Nanobody replacements against a bacterial Fic family protein

The target is a Fic family protein from bacteria: MTGQVTGQVQRLLNVIGNDAYSTKELMEILGLRHRQTFRDNYLLPAMEKGLIEMTIPAKPNSSKQKIRKVKNF

The starting nanobody, numbered sequentially along the chain: QVQLQESGGGLVQPGGSLRLSCAASGFTSNVLLMSWVRQAPGEGREWVSDIIIKWGLTSYADSVKGRFTIARDNVKNTLYLLMDSLKSDDTAVYYCARIDGSPEGIPKDLIHHWGQGTQVTVSS

Modelled complex:
Amino acid sequence: MTGQVTGQVQRLLNVIGNDAYSTKELMEILGLRHRQTFRDNYLLPAMEKGLIEMTIPAKPNSSKQKIRKVKNF
Amino acid sequence: QVQLQESGGGLVQPGGSLRLSCAASGFTSNVLLMSWVRQAPGEGREWVSDIIIKWGLTSYADSVKGRFTIARDNVKNTLYLLMDSLKSDDTAVYYCARIDGSPEGIPKDLIHHWGQGTQVTVSS
């Protein structure tokens, strides 16, 4: 069970919804110009809590790689 | 305490190549990301490249794409930056940085570690 998340992580999860996006697309949607801000306040915290995943984990650097929410049942 | 030490810098001519290394010492915890950041004379720090350890996902600044390669040796716990086709604009102090996660059950602040830097000078 995940604990409480920051407003920034919640905003990331809301932006992703039921879709998948590249990191570049997420930065654009969130209005972020600096990778470090996206990385430190959105991406890494969400990944550490197990809330997001890659769509093609076997090929981490695929040009088709996207990020999606982890689904639970 | 985690300490990061960069090496491999030096003087090189335009078009040349260098390999930077970053060795970690001290206690190791949940490593989330390692990165290279550079600072040219009179400039602020510029992010160059990073790798998300759990995912193996690498990313590069547009200014270095296709010329630089970030790589990690898990056995030696060493981060590398392979720099090819060097230009005078690449002249900078290059820093290794690492972001660790908090242990489970502790506040979720990220823990940042920085090295002391290694000088790269591209000059004819």

All structures and outcomes described here are computed predictions, not laboratory measurements.

Round 1. Binder D50, in CDR2, forms salt bridges with target R35 and R39, while S102, in CDR3, grazes target E48. What follows from D to K at position 50 with S to V at position 102?

Prediction: The variant greatly underperforms in silico and has no reliable pose, so the starting design remains the baseline. Lysine probably repels the two arginines, though the replacements are not tested separately.

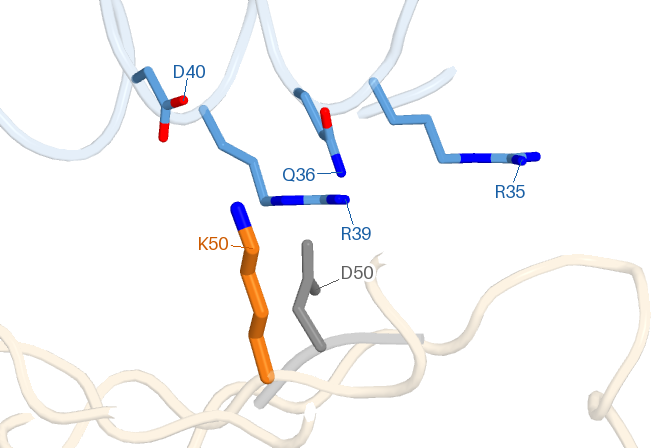
D to K at position 50, with the old side chain gray, the new one orange, and target R35, Q36, R39 and D40 blue. In every panel, a dashed line is a polar contact in that particular model; only those that persist from model to model count as bonds in the text.

Round 2. Binder L32, in CDR1, rests on target L44, and H112, in CDR3, brushes target D40. How does L to Y at position 32 fare with H to K at position 112?

Prediction: The modelled interaction gets much weaker. No dependable structure emerges to show which replacement is responsible.

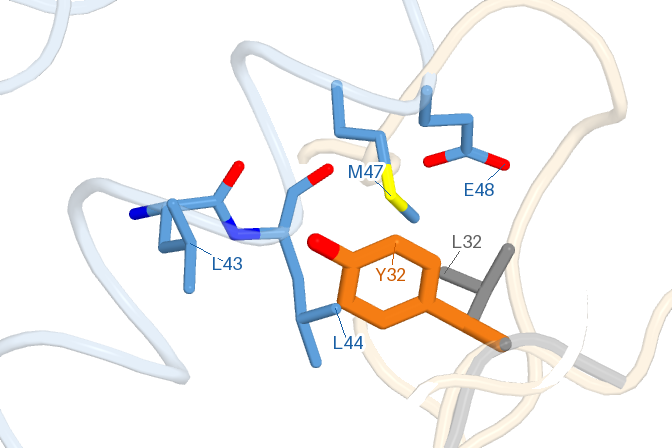
L to Y at position 32, overlaid on the earlier pose beside target L43, L44, M47 and E48.

Round 3. Binder W55, in CDR2, lies against target M47, I52, E53, M54 and I67. What does W to L at position 55 do?

Prediction: It underperforms badly in silico, leaving the pose uncertain. Leucine is hydrophobic too, but probably cannot cover this broad, mostly nonpolar patch as tryptophan's double ring does.

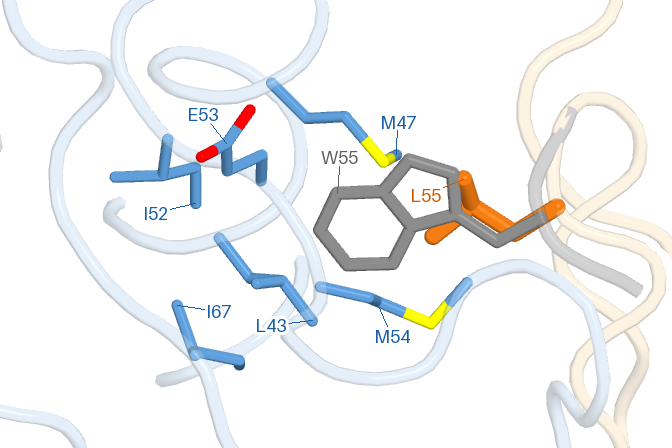
W to L at position 55, among target L43, M47, I52, E53, M54 and I67.

Round 4. The binder's own I52, in CDR2, contacts target L43 and M47. What about I to V at position 52?

Prediction: The modelled interaction gets weaker, and the binder cannot be placed reliably. Valine is one carbon smaller, which may loosen the hydrophobic packing with the baseline's present side chains around it.

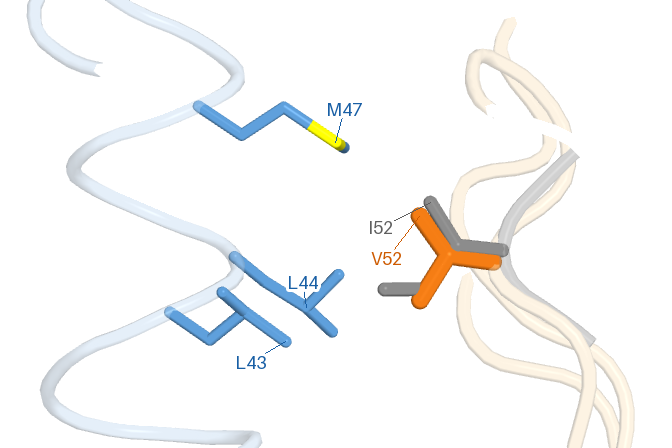
I to V at position 52, near target L43, L44 and M47.

Round 5. With binder D50 paired to target R35 and R39, and S102 just reaching target E48, what comes of D to Y at position 50 plus S to F at position 102?

Prediction: This pair underperforms by a wide margin in silico, with no trustworthy pose. Lost salt bridges are a likely cause, although either ring could also crowd the interface.

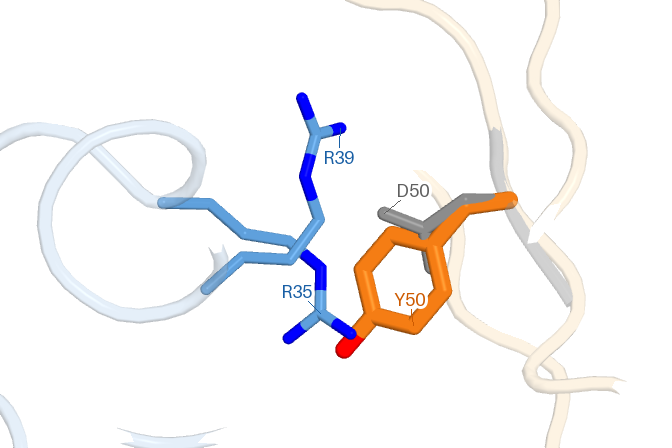
D to Y at position 50, overlaid on the earlier pose beside target R35 and R39.

Round 6. What happens when the binder's partner for target R35 and R39 changes alone, through D to Q at position 50?

Prediction: The modelled interaction again gets much weaker, and the pose is unresolved. Glutamine can hydrogen bond but is longer and neutral, which suggests that the arginines need a compact negative partner.

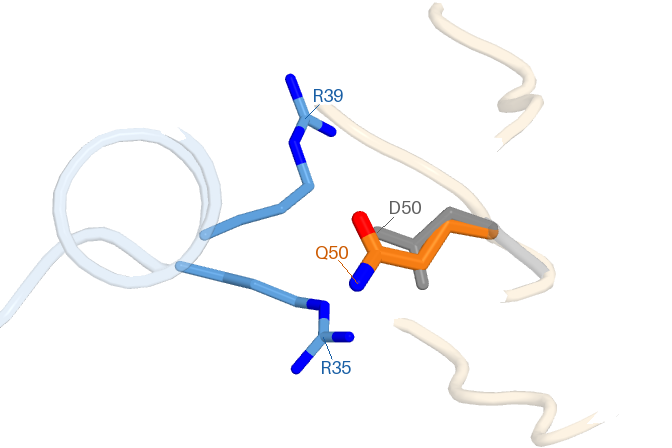
D to Q at position 50, overlaid on the earlier pose beside target R35 and R39.

Round 7. Binder H112 makes only glancing contact with target D40. How does H to Y at position 112 fare?

Prediction: It outperforms the baseline in silico and is carried forward. Y112 hydrogen bonds to target D40, and binder W55 gains contact with target L43. Tyrosine's longer reach probably brings its hydroxyl within range of the carboxylate.

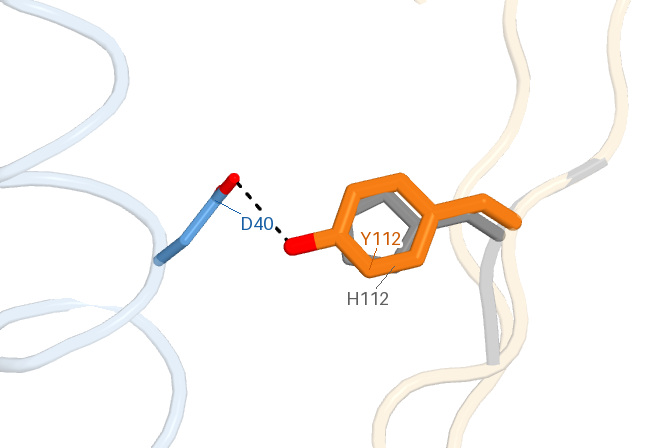
H to Y at position 112, beside target D40.

Round 8. Binder S35, in CDR1, skims target R39, and K54, in CDR2, leans on target M47. What follows from S to Y at position 35 with K to D at position 54?

Prediction: The modelled interaction gets far weaker, with no reliable placement. Tyrosine may crowd target R39, or aspartate may lack the long carbon stem that lysine offers the methionine.

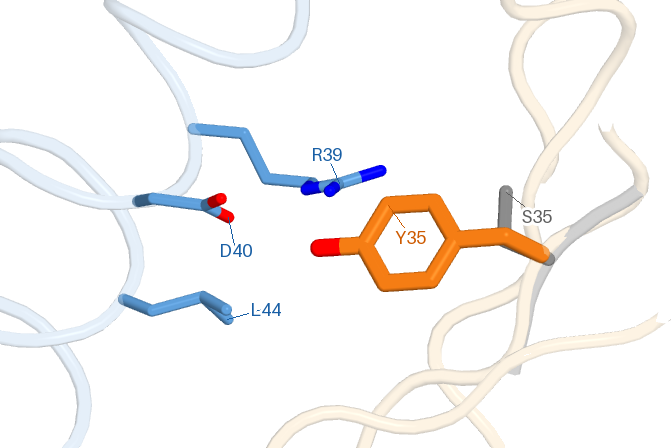
S to Y at position 35, overlaid on the earlier pose near target R39, D40 and L44.

Round 9. Binder L32 now lightly touches target L44, M47 and E48, while D50 still bridges target R35 and R39. What about L to Y at position 32 with D to N at position 50?

Prediction: In silico the variant underperforms severely, and its pose is uncertain. Asparagine has roughly aspartate's shape without its charge, so the result fits a need for acid here, but tyrosine may contribute too.

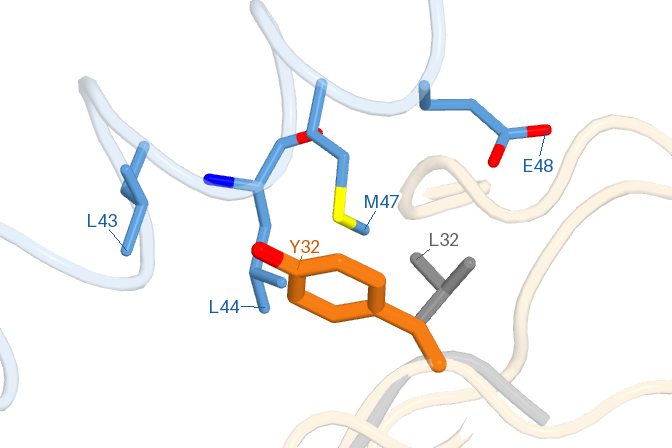
L to Y at position 32, overlaid on the earlier pose beside target L43, L44, M47 and E48.

Round 10. In the binder's CDR3, G101 has no consistent target contact and P107 grazes target E48. What comes of G to S at position 101 with P to L at position 107?

Prediction: The modelled interaction gets stronger, and both replacements join the baseline. S101 brushes target E48, L107 settles against target Q4, V5 and T6, and binder I52 picks up target L44. Added packing near the target's N terminus may help, as may altered loop flexibility, but neither replacement can be credited alone.

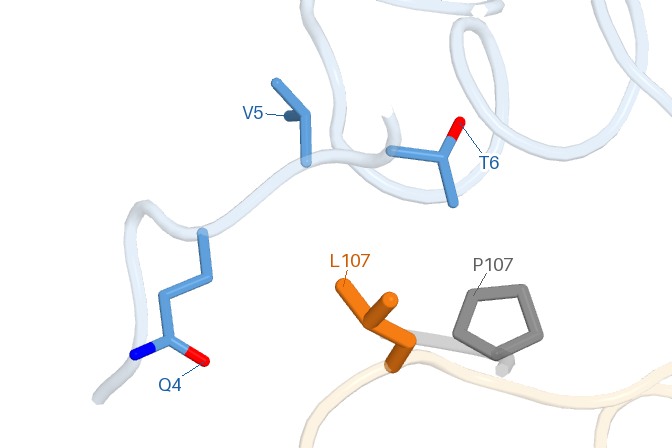
P to L at position 107, with the old binder overlaid on the new pose beside target Q4, V5 and T6.

Round 11. Binder I52 sits against target L44 and M47, and Y112 hydrogen bonds to target D40. How does I to T at position 52 fare with Y to L at position 112?

Prediction: The pair heavily underperforms in silico and yields no dependable structure. Threonine brings a polar group to a hydrophobic patch and leucine cannot supply the hydrogen bond, so either could be costly.

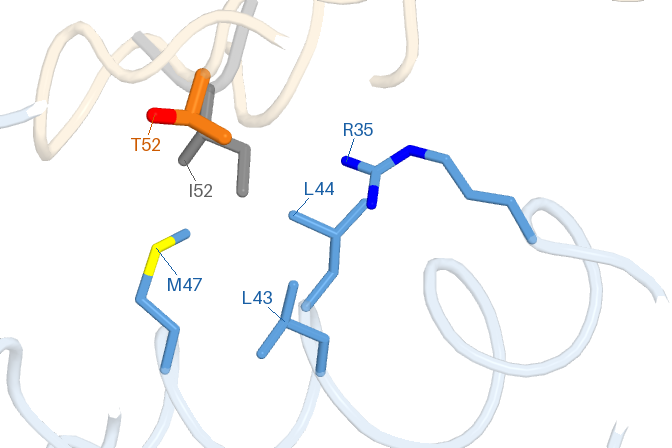
I to T at position 52, overlaid on the earlier pose near target R35, L43, L44 and M47.

Round 12. Binder S101 just reaches target E48, while I106, also in CDR3, has no lasting target contact. What follows from S to H at position 101 with I to Y at position 106?

Prediction: The modelled interaction gets much weaker. H101 contacts and hydrogen bonds to target E48, and Y106 finds no steady partner. Binder I52 loses its packing with target L44, as does binder S59 with target R35. The larger side chains may shift the binder, but the contacts do not explain so large a drop.

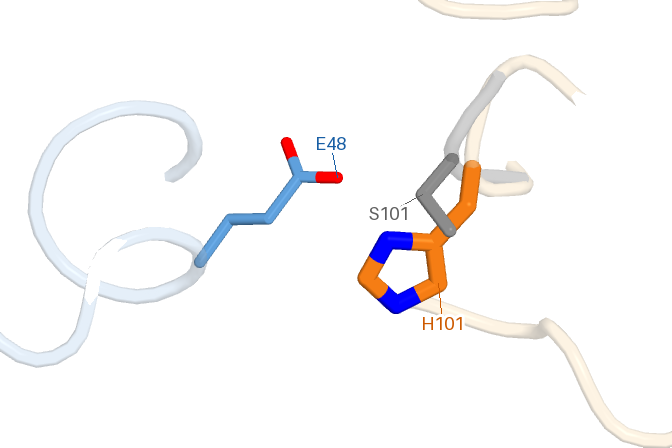
S to H at position 101, beside target E48.

Round 13. In CDR1, binder L32 skims target L44, M47 and E48, and L33 presses on target R39 and L44. What about L to G at position 32 with L to Y at position 33?

Prediction: The variant underperforms sharply in silico, without a credible pose. Glycine may loosen the loop, or tyrosine may be too bulky beside target R39.

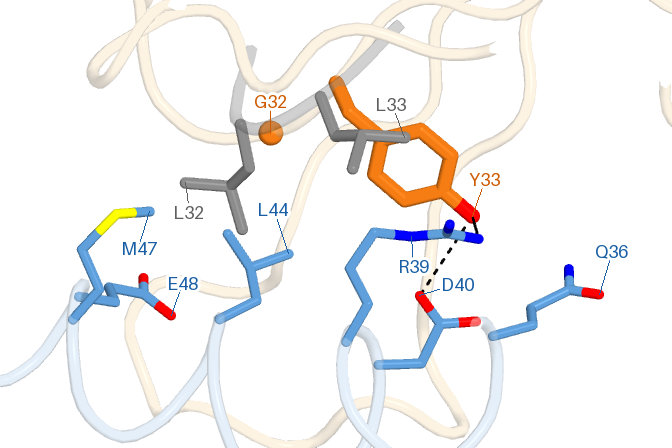
L to Y at position 33 and L to G at position 32, near target Q36, R39, D40, L44, M47 and E48.

Round 14. Binder W55 covers the patch around target M47, and S59, also in CDR2, hydrogen bonds to target R35. What comes of W to F at position 55 with S to F at position 59?

Prediction: A far weaker modelled interaction results, and the pose is unresolved. The smaller ring at 55 may cover too little surface, while position 59 loses its hydroxyl. Their shares cannot be separated.

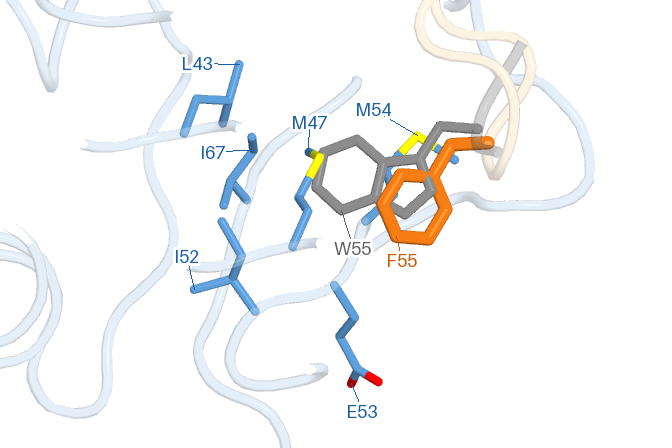
W to F at position 55, among target L43, M47, I52, E53, M54 and I67.

Round 15. Binder L57, in CDR2, lightly touches target P60 and N61. What does L to D at position 57 do?

Prediction: It greatly underperforms in silico, with no reliable pose. Such light contacts hardly explain this, though a new charge might disturb neighboring binder G56 and T58, which hydrogen bond to target N61.

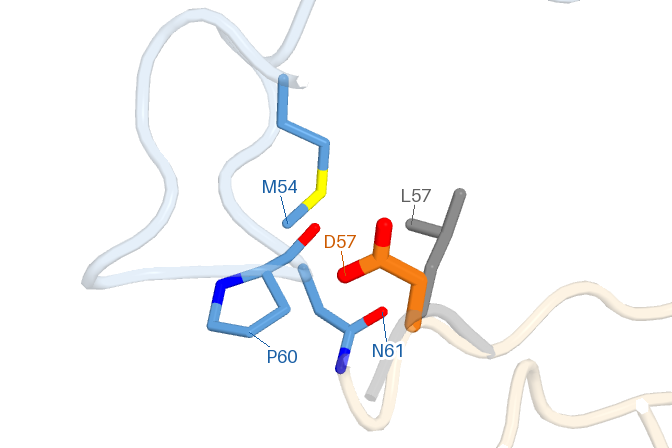
L to D at position 57, overlaid on the earlier pose near target M54, P60 and N61.

Round 16. Binder S59 hydrogen bonds to target R35, and L110, in CDR3, rests on target D40. How does S to F at position 59 fare with L to Y at position 110?

Prediction: The modelled interaction gets much weaker. F59 lies against target T23, R35 and L43, Y110 against target D40 and L44, and binder T58 gains packing with target N61. However, the serine's hydrogen bond disappears, and binder W47, K54 and W55 lose target Q36, M47 and L43, respectively. The new rings may make their contacts by displacing better ones.

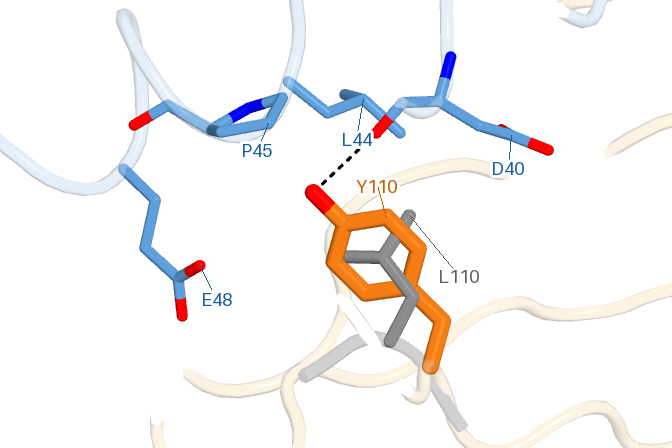
L to Y at position 110, near target D40, L44, P45 and E48.

Round 17. Binder I106 has no steady target partner, and L110 contacts target D40. What follows from I to S at position 106 with L to N at position 110?

Prediction: This variant underperforms in silico. S106 stays unengaged, N110 hydrogen bonds to target E48, and binder L107 gains target P45. Packing is lost between binder S59 and target R35, and between binder I99 and target L44. The new polar contact may not repay the loss of hydrophobic side chains.

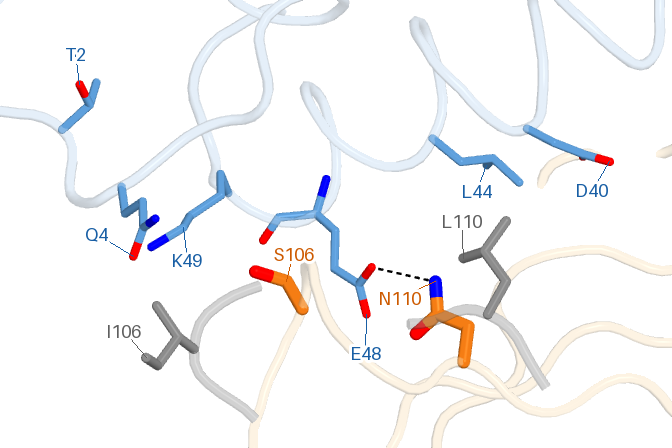
L to N at position 110 and I to S at position 106, near target T2, Q4, D40, L44, E48 and K49.

Round 18. Binder L33 meets target R39 and L44, and binder I52 meets target L44 and M47. What comes of L to A at position 33 with I to V at position 52?

Prediction: The pair outperforms in silico and enters the baseline. A33 keeps target L44, and V52 keeps target L44 and M47. Binder T58 gains packing with target N61, while binder S59 and I99 lose theirs with target R35 and L44, respectively. Valine alone underperforms in round 4, so its effect seems to depend on context, either A33 or the intervening CDR3 replacements. Alanine may give target R39 more room.

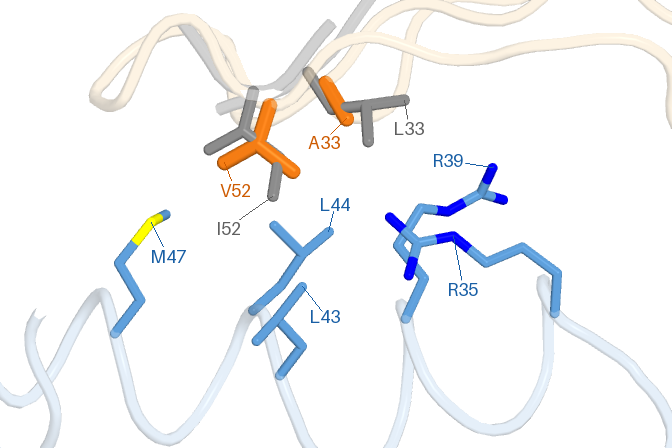
I to V at position 52 and L to A at position 33, near target R35, R39, L43, L44 and M47.

Round 19. Binder K108, in CDR3, has no consistent target contact in the baseline. What does K to G at position 108 do?

Prediction: The modelled interaction is essentially unchanged, and the baseline keeps lysine. G108 grazes target T6, D40 and P45, while binder T58 loses packing with target N61. The lysine side chain probably contributes little.

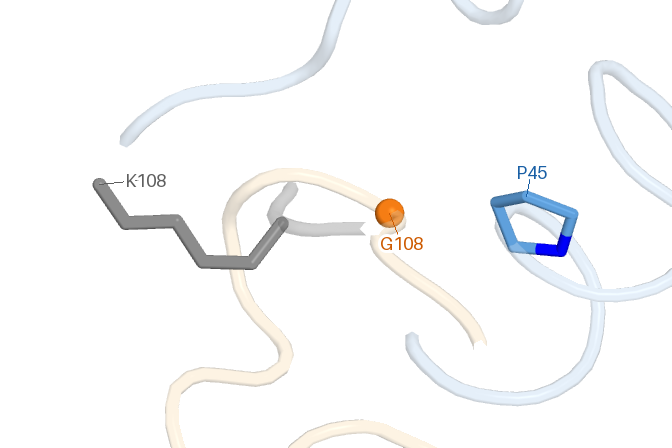
K to G at position 108, with the old binder overlaid on the new pose beside target P45.

The best design overall comes from round 18 and far outperforms the start in silico. It carries A33, V52, S101, L107 and Y112: QVQLQESGGGLVQPGGSLRLSCAASGFTSNVLAMSWVRQAPGEGREWVSDIVIKWGLTSYADSVKGRFTIARDNVKNTLYLLMDSLKSDDTAVYYCARIDSSPEGILKDLIYHWGQGTQVTVSS

Its interface is predicted with confidence. In this model, binder S101 hydrogen bonds to target E48 and I106 lies against target P45, E48 and K49, whereas binder L107 is no longer among the main contacts. The details of CDR3 packing therefore deserve caution.

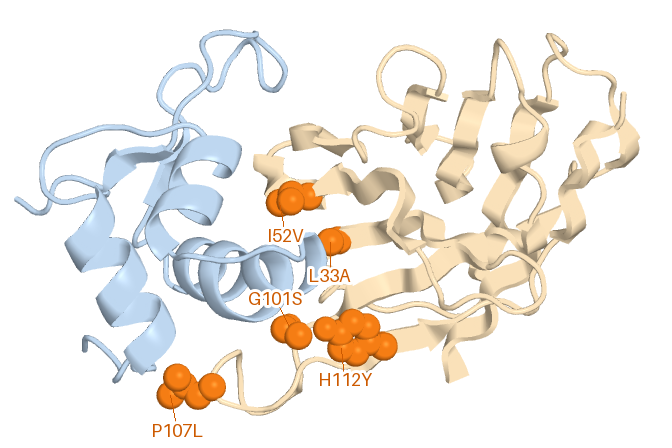
The final complex, with the target pale blue, the binder pale orange and the side chains that differ from the start as orange spheres.

What does this target want from a binder? The predictions favor aspartate at binder position 50 facing target R35 and R39, and tryptophan at 55 across the hydrophobic patch around target M47. They also favor tyrosine at 112 to hydrogen bond with target D40, compact nonpolar residues together at 33 and 52 against target L44, and serine at 101 paired with leucine at 107. In the best model, binder G56 and T58 hydrogen bond to target N61, while binder W47 and S59 engage target R35.

The predictions disfavor removing the charge at binder position 50, shrinking the ring at 55 or placing aspartate at 57. New aromatic rings at 32, 33, 35, 59 and 110 also look risky, although each appears only alongside another replacement.